# Designing a minibinder for carbon monoxide dehydrogenase subunit G

The target is carbon monoxide dehydrogenase subunit G from Pseudomonadota.

Target sequence: MDSKLSLDKTASVALNYDAVLADLEAIEPLISIFPKLESLNKLGPNTFEWKLKPIGAMGVSHAVHYAATYEVDKANGRLSFKAKEGVGNASLSGAFQFKPNGKQVDIEIEINGQLRDIKVPMLLKAATPGFIKTMFDGLVDRFIEKLGEKYGK

Starting binder sequence: MTFRERARNIVKEAIDILRRAKSPRDKRRIKAFIRSFIDIVRREFGEDIAEDLLEIFEKALREIAQ

This is the structural model for those sequences.
């Protein structure tokens, strides 16, 4: 089963903005803390291949595998990415945006695209898009939590 | 919408499918999905949310059994 994914998450977290910007420019230190990450391999300039551990419940699962090319806009605190076509079982694009806001940093995480070859029984097909979005929404919340742990203070 | 609210909606949608299921095999598969989802929520997102979901599910099972 194939499913579209569209997420736009915002949060404000007490972070060391300069530390975030340094890792944003390096790319891999920032993105490597994403939860459920099994492997992250550099394929070329600003291009990384992602494999996630399986996400799912009984009879519904997907282990994300895709690649994306990243673009750094350090002046605006933005790391954007575009799916590299023909890799794996997903095509995901979007951005991580960081903006200082007093003692906090405003975070926006946008992810858009498609998941392909989701394992789902016919009985649960209608509920699967909502379930997948909910699981990824939770992973993004965990990623934001991990940003707070790594860059806090 | 919070993760808790989304997770509650998933359980409620799966319960609606359970109420409409015709065969014992389909009912067992839907129940297994709901239990598996709650177990994942417990491991990944916390016991408190998982207990909330479990209460919703157990209430529905009692209503179906009557």
């Amino acid at each position: 089963m194939d499913s579209k994914l569209s997420l736009d998450k915002t949060a404000s977290v007490a972070l060391n903005y300069d530390a975030v910007l340094a890792d944003l420019e390096a790319i891999e230190p920032l993105i490597s803390i994403f939860p459920k990450l099994e492997s992250l391999n550099k394929l070329g300039p600003n291009t990384f291949e992602w494999k996630l551990k399986p996400i799912g419940a009984m009879g519904v699962s997907h282990a994300v595998h895709y690649a994306a090319t990243y673009e750094v806009d350090k002046a605006n605190g933005r790391l954007s990415f575009k799916a590299k076509e023909g890799v794996g079982n997903a095509s995901l694009s979007g951005a991580f945006q960081f903006k200082p806001n007093g003692k906090q940093v405003d975070i926006e995480i946008e992810i858009n695209g498609q998941l392909r070859d989701i394992k789902v029984p016919m009985l649960l097909k209608a509920a699967t898009p909502g379930f997948i979005k909910t699981m990824f929404d939770g992973l993004v919340d965990r990623f934001i939590e991990k940003l707070g742990e790594k860059y806090g203070k | 919408m919070t993760f808790r609210e989304r997770a509650r909606n998933i359980v409620k949608e799966a319960i609606d499918i359970l109420r409409r299921a015709k065969s014992p095999r389909d009912k067992r598969r839907i129940k297994a999905f709901i239990r598996s989802f709650i177990d994942i929520v417990r491991r990944e997102f916390g016991e408190d949310i998982a207990e909330d979901l479990l209460e919703i599910f157990e209430k529905a099972l009692r209503e179906i059994a009557q």

Every structure and binding effect here is a computer prediction, not a measurement.

## The patch around target Met58

What happens when the starting binder receives R29Y+G46D?

Result: Predicted affinity rises sharply, and this design becomes the current lead. Binder Arg29, on helix 2, only grazes target Leu123. Tyr29 lies against target Met58, Pro121, Leu123 and Leu124 and hydrogen-bonds to the Met58 backbone. An aromatic ring plausibly suits this nonpolar patch. Binder loop position 46 makes no lasting contact either way, but the mutations are not tested separately.

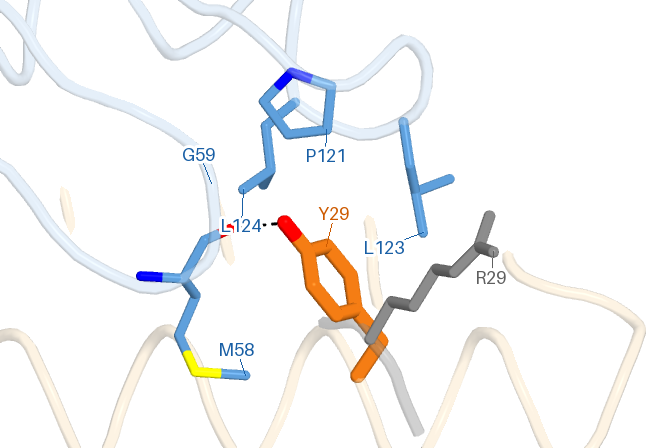
R29Y, with the old side chain gray, the new one orange, and target residues including Met58, Pro121, Leu123 and Leu124 blue. The close-ups each come from a single predicted structure, whose polar contacts are dashed; some don't hold up in repeat predictions, and the text doesn't count them.

## Charged side chains at the interface

How does E13R, a charge reversal on helix 1, fare?

Result: The design is predicted to bind more weakly. Like Glu13, binder Arg13 touches target Ala127, and it adds a hydrogen bond to the backbone of target Ala126. These contacts do not explain the loss.

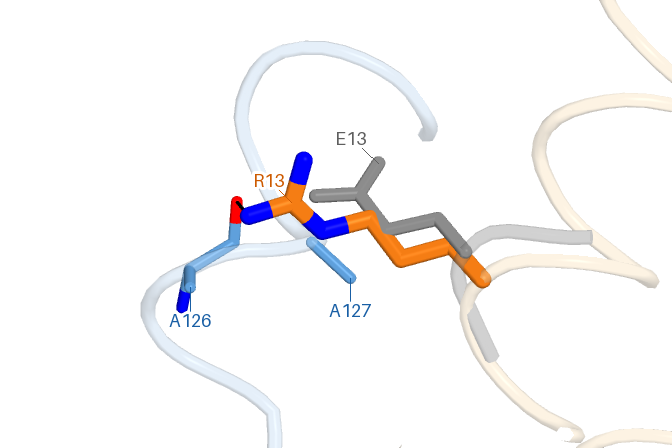
E13R beside target Ala126 and Ala127.

What does removing a charge with E44Q do?

Result: Predicted affinity falls. Binder Gln44 keeps the backbone hydrogen bond with target Arg142 but loses the salt bridge Glu44 makes with target Lys36. Since the side chains are similar in size, the charge probably matters.

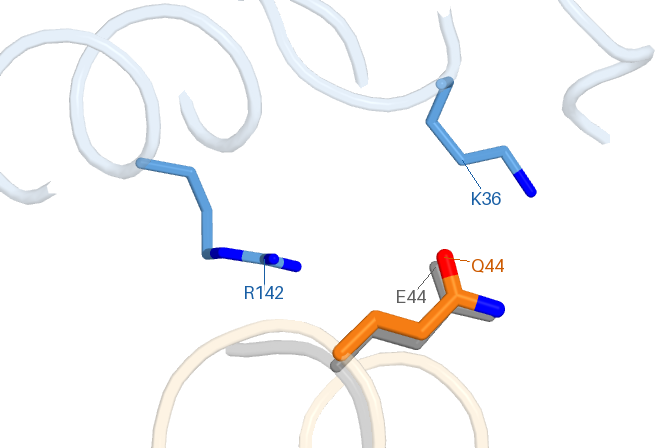
E44Q with target Lys36 and Arg142.

And what about removing a charge with R6L?

Result: This is a predicted gain, and Leu6 joins the current lead. Binder Arg6 forms a salt bridge with target Asp137 but sits near the positive target Lys133. Leucine gives up the bridge while still touching target Thr134 and Asp137. Relief from repulsion may outweigh the lost pairing.

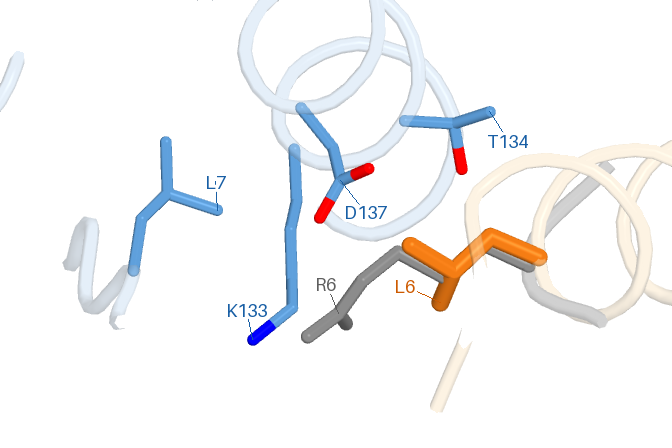
R6L near target Lys133, Thr134 and Asp137.

## Along the target helix bearing Phe131

Where does L6R+F33W take the binder?

Result: The pair is computed to be unfavorable. Binder Arg6 brings back both its salt bridge and its closeness to target Lys133. Binder Trp33 keeps Phe33's contacts with target Ala57, Met58, Leu124 and Phe131 and hydrogen-bonds to the Ala57 backbone, while binder Phe37 loses target Met135. Restoring arginine could explain the loss, so tryptophan's own effect is unclear.

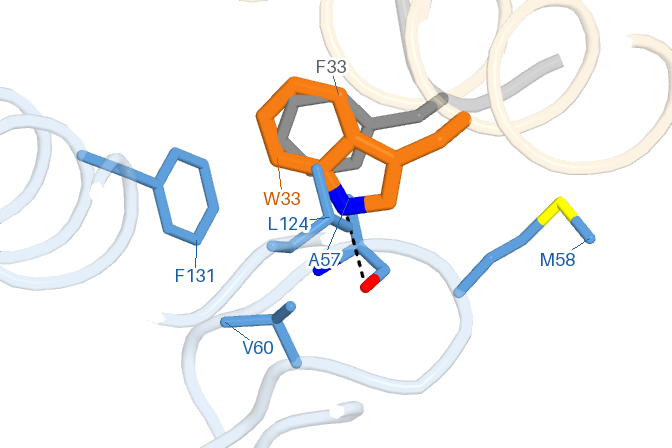
F33W among target Ala57, Met58, Val60, Leu124 and Phe131.

What follows from lengthening a side chain with A7R?

Result: Predicted affinity falls steeply. Binder Ala7 just brushes target Thr134, and with arginine there the binder cannot be placed reliably on the target. The position may lack room for a long, charged residue.

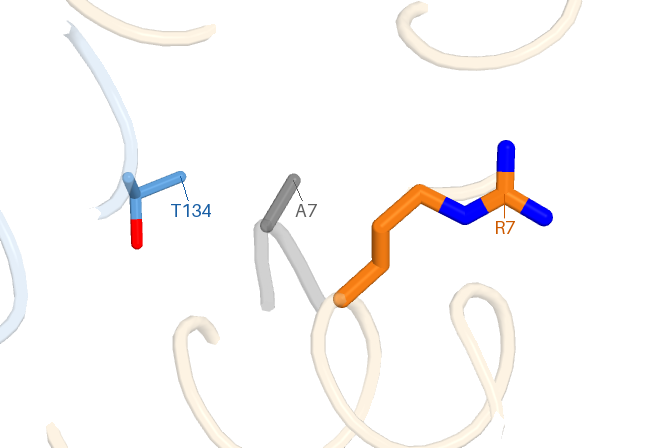
A7R laid onto the earlier design's pose, beside target Thr134.

How does the interface respond to L6K+F45Y?

Result: There is a large predicted loss. Binder Lys6 forms a salt bridge with target Asp137. Binder Phe45 contacts target Met135, Gly138, Leu139 and Arg142, whereas Tyr45 hydrogen-bonds to the Met135 backbone and loses Leu139 and Arg142. Accommodating the hydroxyl may shift the ring, though the returning positive charge at position 6 could also contribute.

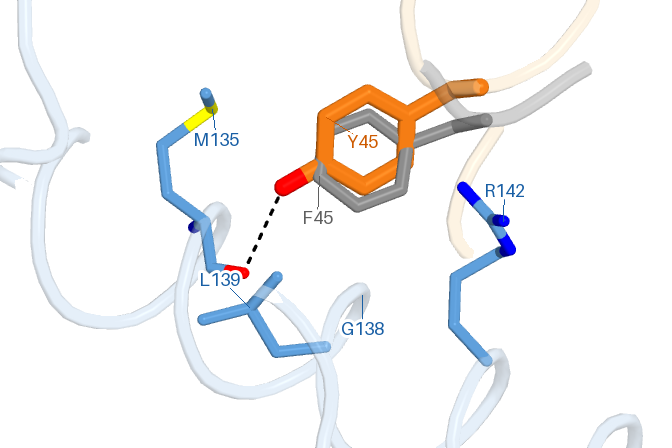
F45Y with target Met135, Gly138, Leu139 and Arg142.

What if E13M replaces an acid with a nonpolar chain?

Result: The design is predicted to bind more tightly and becomes the current lead. Binder Met13 touches target Ala127, as glutamate does, while binder Phe37 loses target Met135. Given the arginine result, an uncharged, flexible chain seems to suit the alanine's methyl group better than either charge.

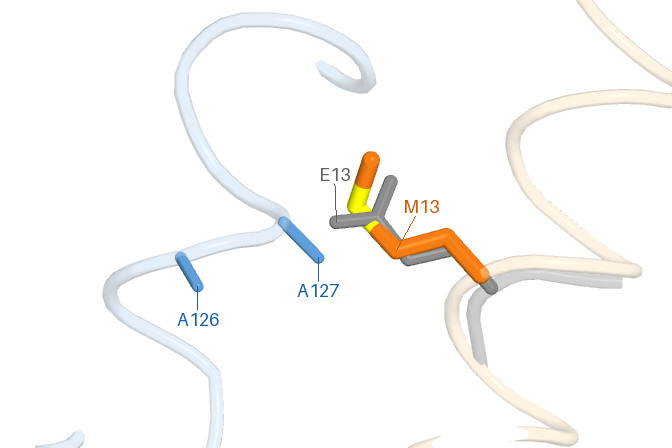
E13M beside target Ala126 and Ala127.

What comes of shortening two side chains with L6V+F33A?

Result: Predicted affinity falls sharply. In the current lead, binder Leu6 meets target Thr134 and Asp137, and binder Phe33 spans target Ala57, Met58, Leu124 and Phe131. The variant has no dependable modelled arrangement. Removing the ring probably empties a hydrophobic pocket, but valine's share is unknown.

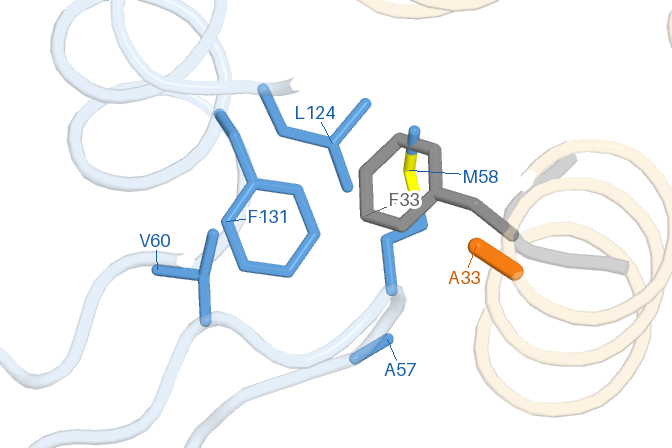
F33A among target Ala57, Met58, Val60, Leu124 and Phe131.

## The face and flank of binder helix 2

Does reversing a charge with R25E matter?

Result: It is computed to be unfavorable. Neither residue at binder position 25 stays in touch with the target, so direct contacts offer no explanation.

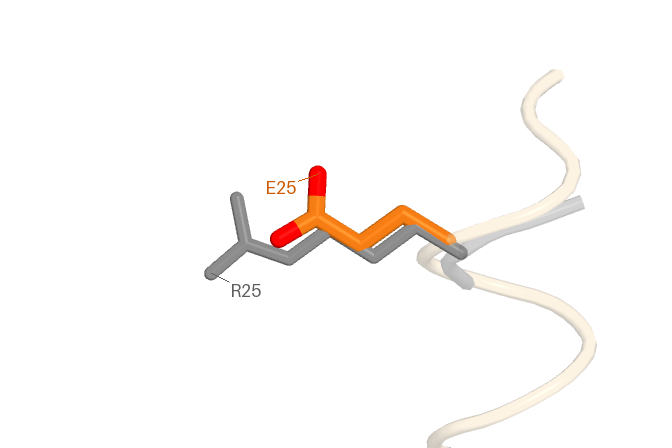
R25E, with no target residue close enough to draw.

What does adding a ring with A32F do?

Result: Predicted binding weakens. Binder Ala32 and Phe32 both rest against target Met58, so the ring finds no new partner. Binder Phe37 regains target Met135, and the reason for the loss remains unclear.

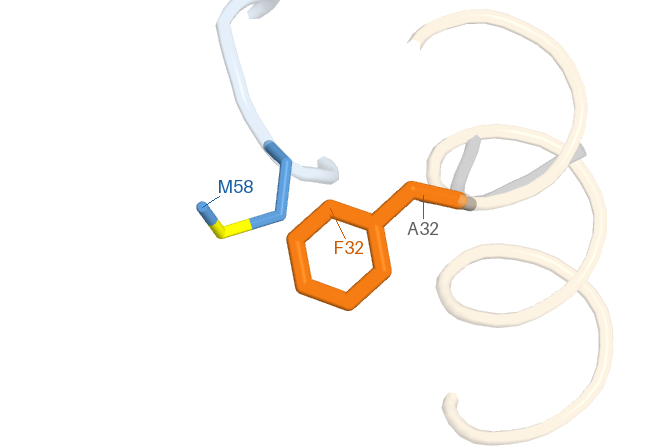
A32F next to target Met58.

How does redistributing bulk with I30F+I40V play out?

Result: The design is predicted to bind much more weakly. Binder Phe30 reaches target Leu124 as well as Leu123, and binder position 40 trades target Met135 for Ala57. Binder Tyr29 loses its hydrogen bond and its contact with target Pro121, and binder Ile17 leaves target Leu123. The new ring may displace its neighbors, but either mutation could be responsible.

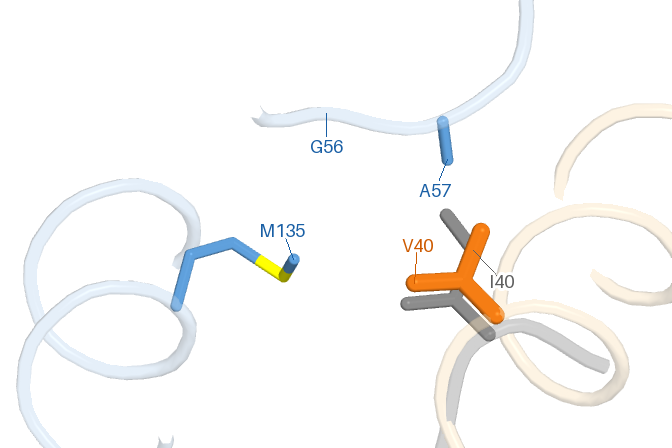
I40V with target Gly56, Ala57 and Met135.

## Between target Thr134 and Leu123

What happens when L6Y puts a ring on helix 1?

Result: It brings a large predicted loss. Binder Tyr6 keeps leucine's contacts with target Thr134 and Asp137 and adds Lys133. Across the interface, binder Phe33 loses target Met58, binder Ser36 gains it, and binder Ile40 moves from target Met135 to Ala57. The bulkier residue may change how the whole binder sits.

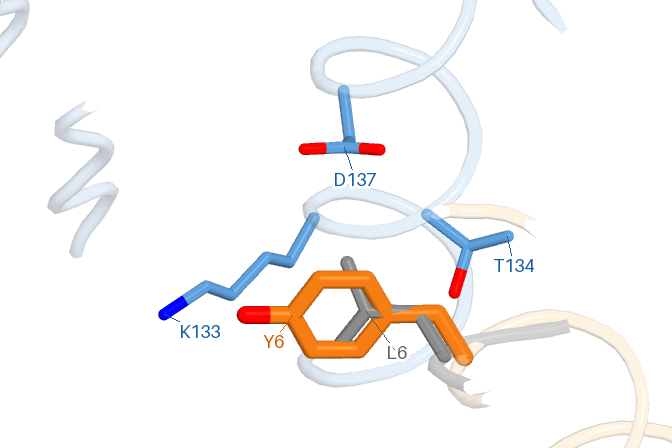
L6Y near target Lys133, Thr134 and Asp137.

And how does M13Y+F33E fare?

Result: The pair is computed to be strongly unfavorable. Binder Met13 ordinarily meets target Ala127 and binder Phe33 occupies the pocket by target Phe131, but this variant yields no trustworthy complex. Burying glutamate among nonpolar residues is a likely cost, although tyrosine's effect cannot be separated.

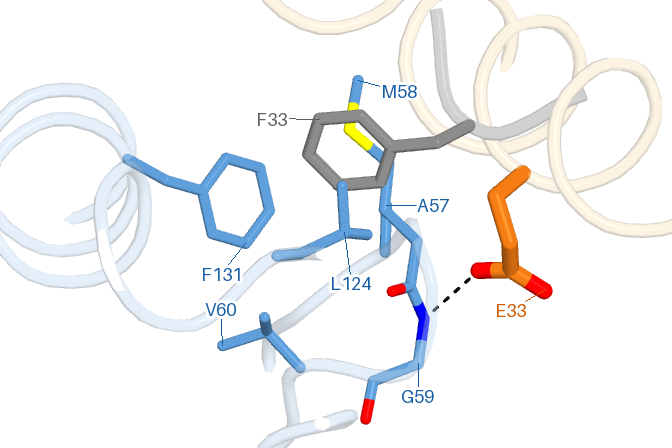
F33E amid target Ala57, Met58, Val60, Leu124 and Phe131.

What if Y29M swaps a ring for a flexible chain?

Result: Predicted affinity falls. Binder Met29 retains target Pro121 but loses Met58, Leu123 and Leu124, along with the hydrogen bond. Binder Ser36 picks up a bond to the target Met58 backbone, apparently without compensating. This single mutation supports the idea that tyrosine's broad coverage matters.

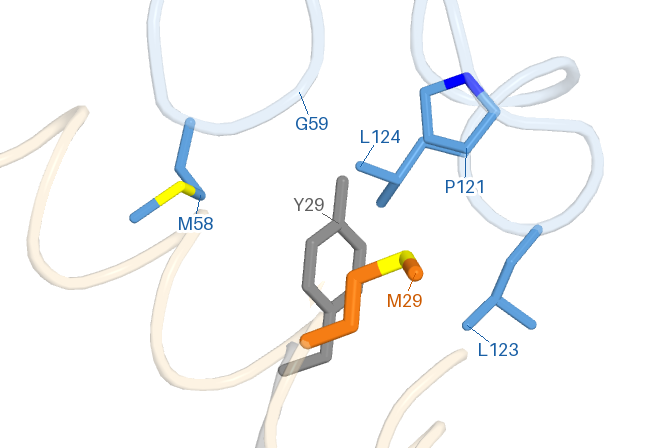
Y29M with target Met58, Pro121, Leu123 and Leu124.

What does trimming two isoleucines with I10V+I30V do?

Result: Predicted affinity rises, making this the current lead. Binder Val10 keeps target Gly130 and Phe131 but releases Thr134, and binder Val30 still touches target Leu123. Binder Leu6 gains target Lys133 and a backbone hydrogen bond with Thr134, binder Met13 reaches target Ala126, and binder Tyr29 loses its hydrogen bond. Less bulk may let helix 1 settle closer, though neither mutation is tested alone.

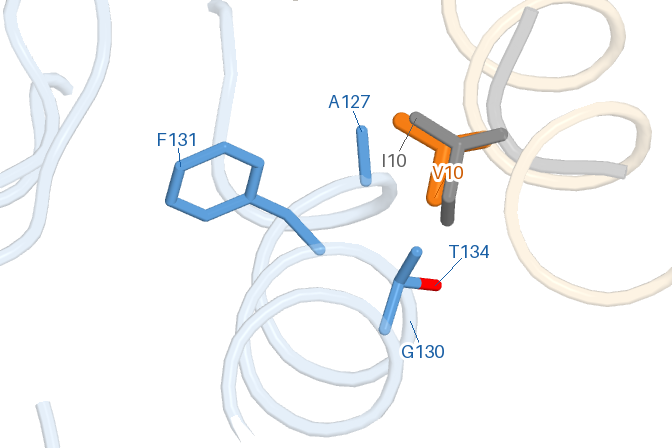
I10V beside target Ala127, Gly130, Phe131 and Thr134.

## The whole interface

The best design carries R6L+I10V+E13M+R29Y+I30V+G46D. Its interface is modelled with confidence, and it is predicted to bind far more tightly than the starting binder.

Final sequence: MTFRELARNVVKMAIDILRRAKSPRDKRYVKAFIRSFIDIVRREFDEDIAEDLLEIFEKALREIAQ

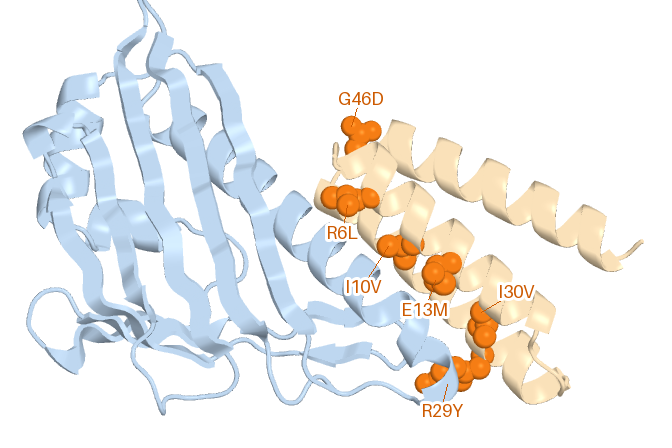
The final complex, with the target pale blue, the binder pale orange, and side chains that differ from the start as orange spheres.

So what does this target want? The predictions favor a mostly nonpolar binder face with carefully sized side chains. Aromatic residues appear to carry it: Tyr29 covers target Met58, Pro121, Leu123 and Leu124, Phe33 sits between target Ala57 and Phe131, and Phe45 lies by target Met135 and Leu139. The evidence for both binder phenylalanines comes from paired mutations.

Around these rings, the predictions favor moderate, uncharged residues at binder positions 6 (leucine) and 13 (methionine), valines together at 10 and 30, and retaining Ala7, Ala32 and probably Ile40. They also favor an acid at binder position 44, opposite target Lys36, and keeping binder Arg25, for reasons the contacts do not reveal.

On the binder, they disfavor arginine at 6, 7 or 13, tyrosine at 6, phenylalanine at 32, and designs that remove the ring at 33. An added hydrogen bond or salt bridge does not ensure a predicted gain, since neighboring charges and the fit of the whole face also seem to count.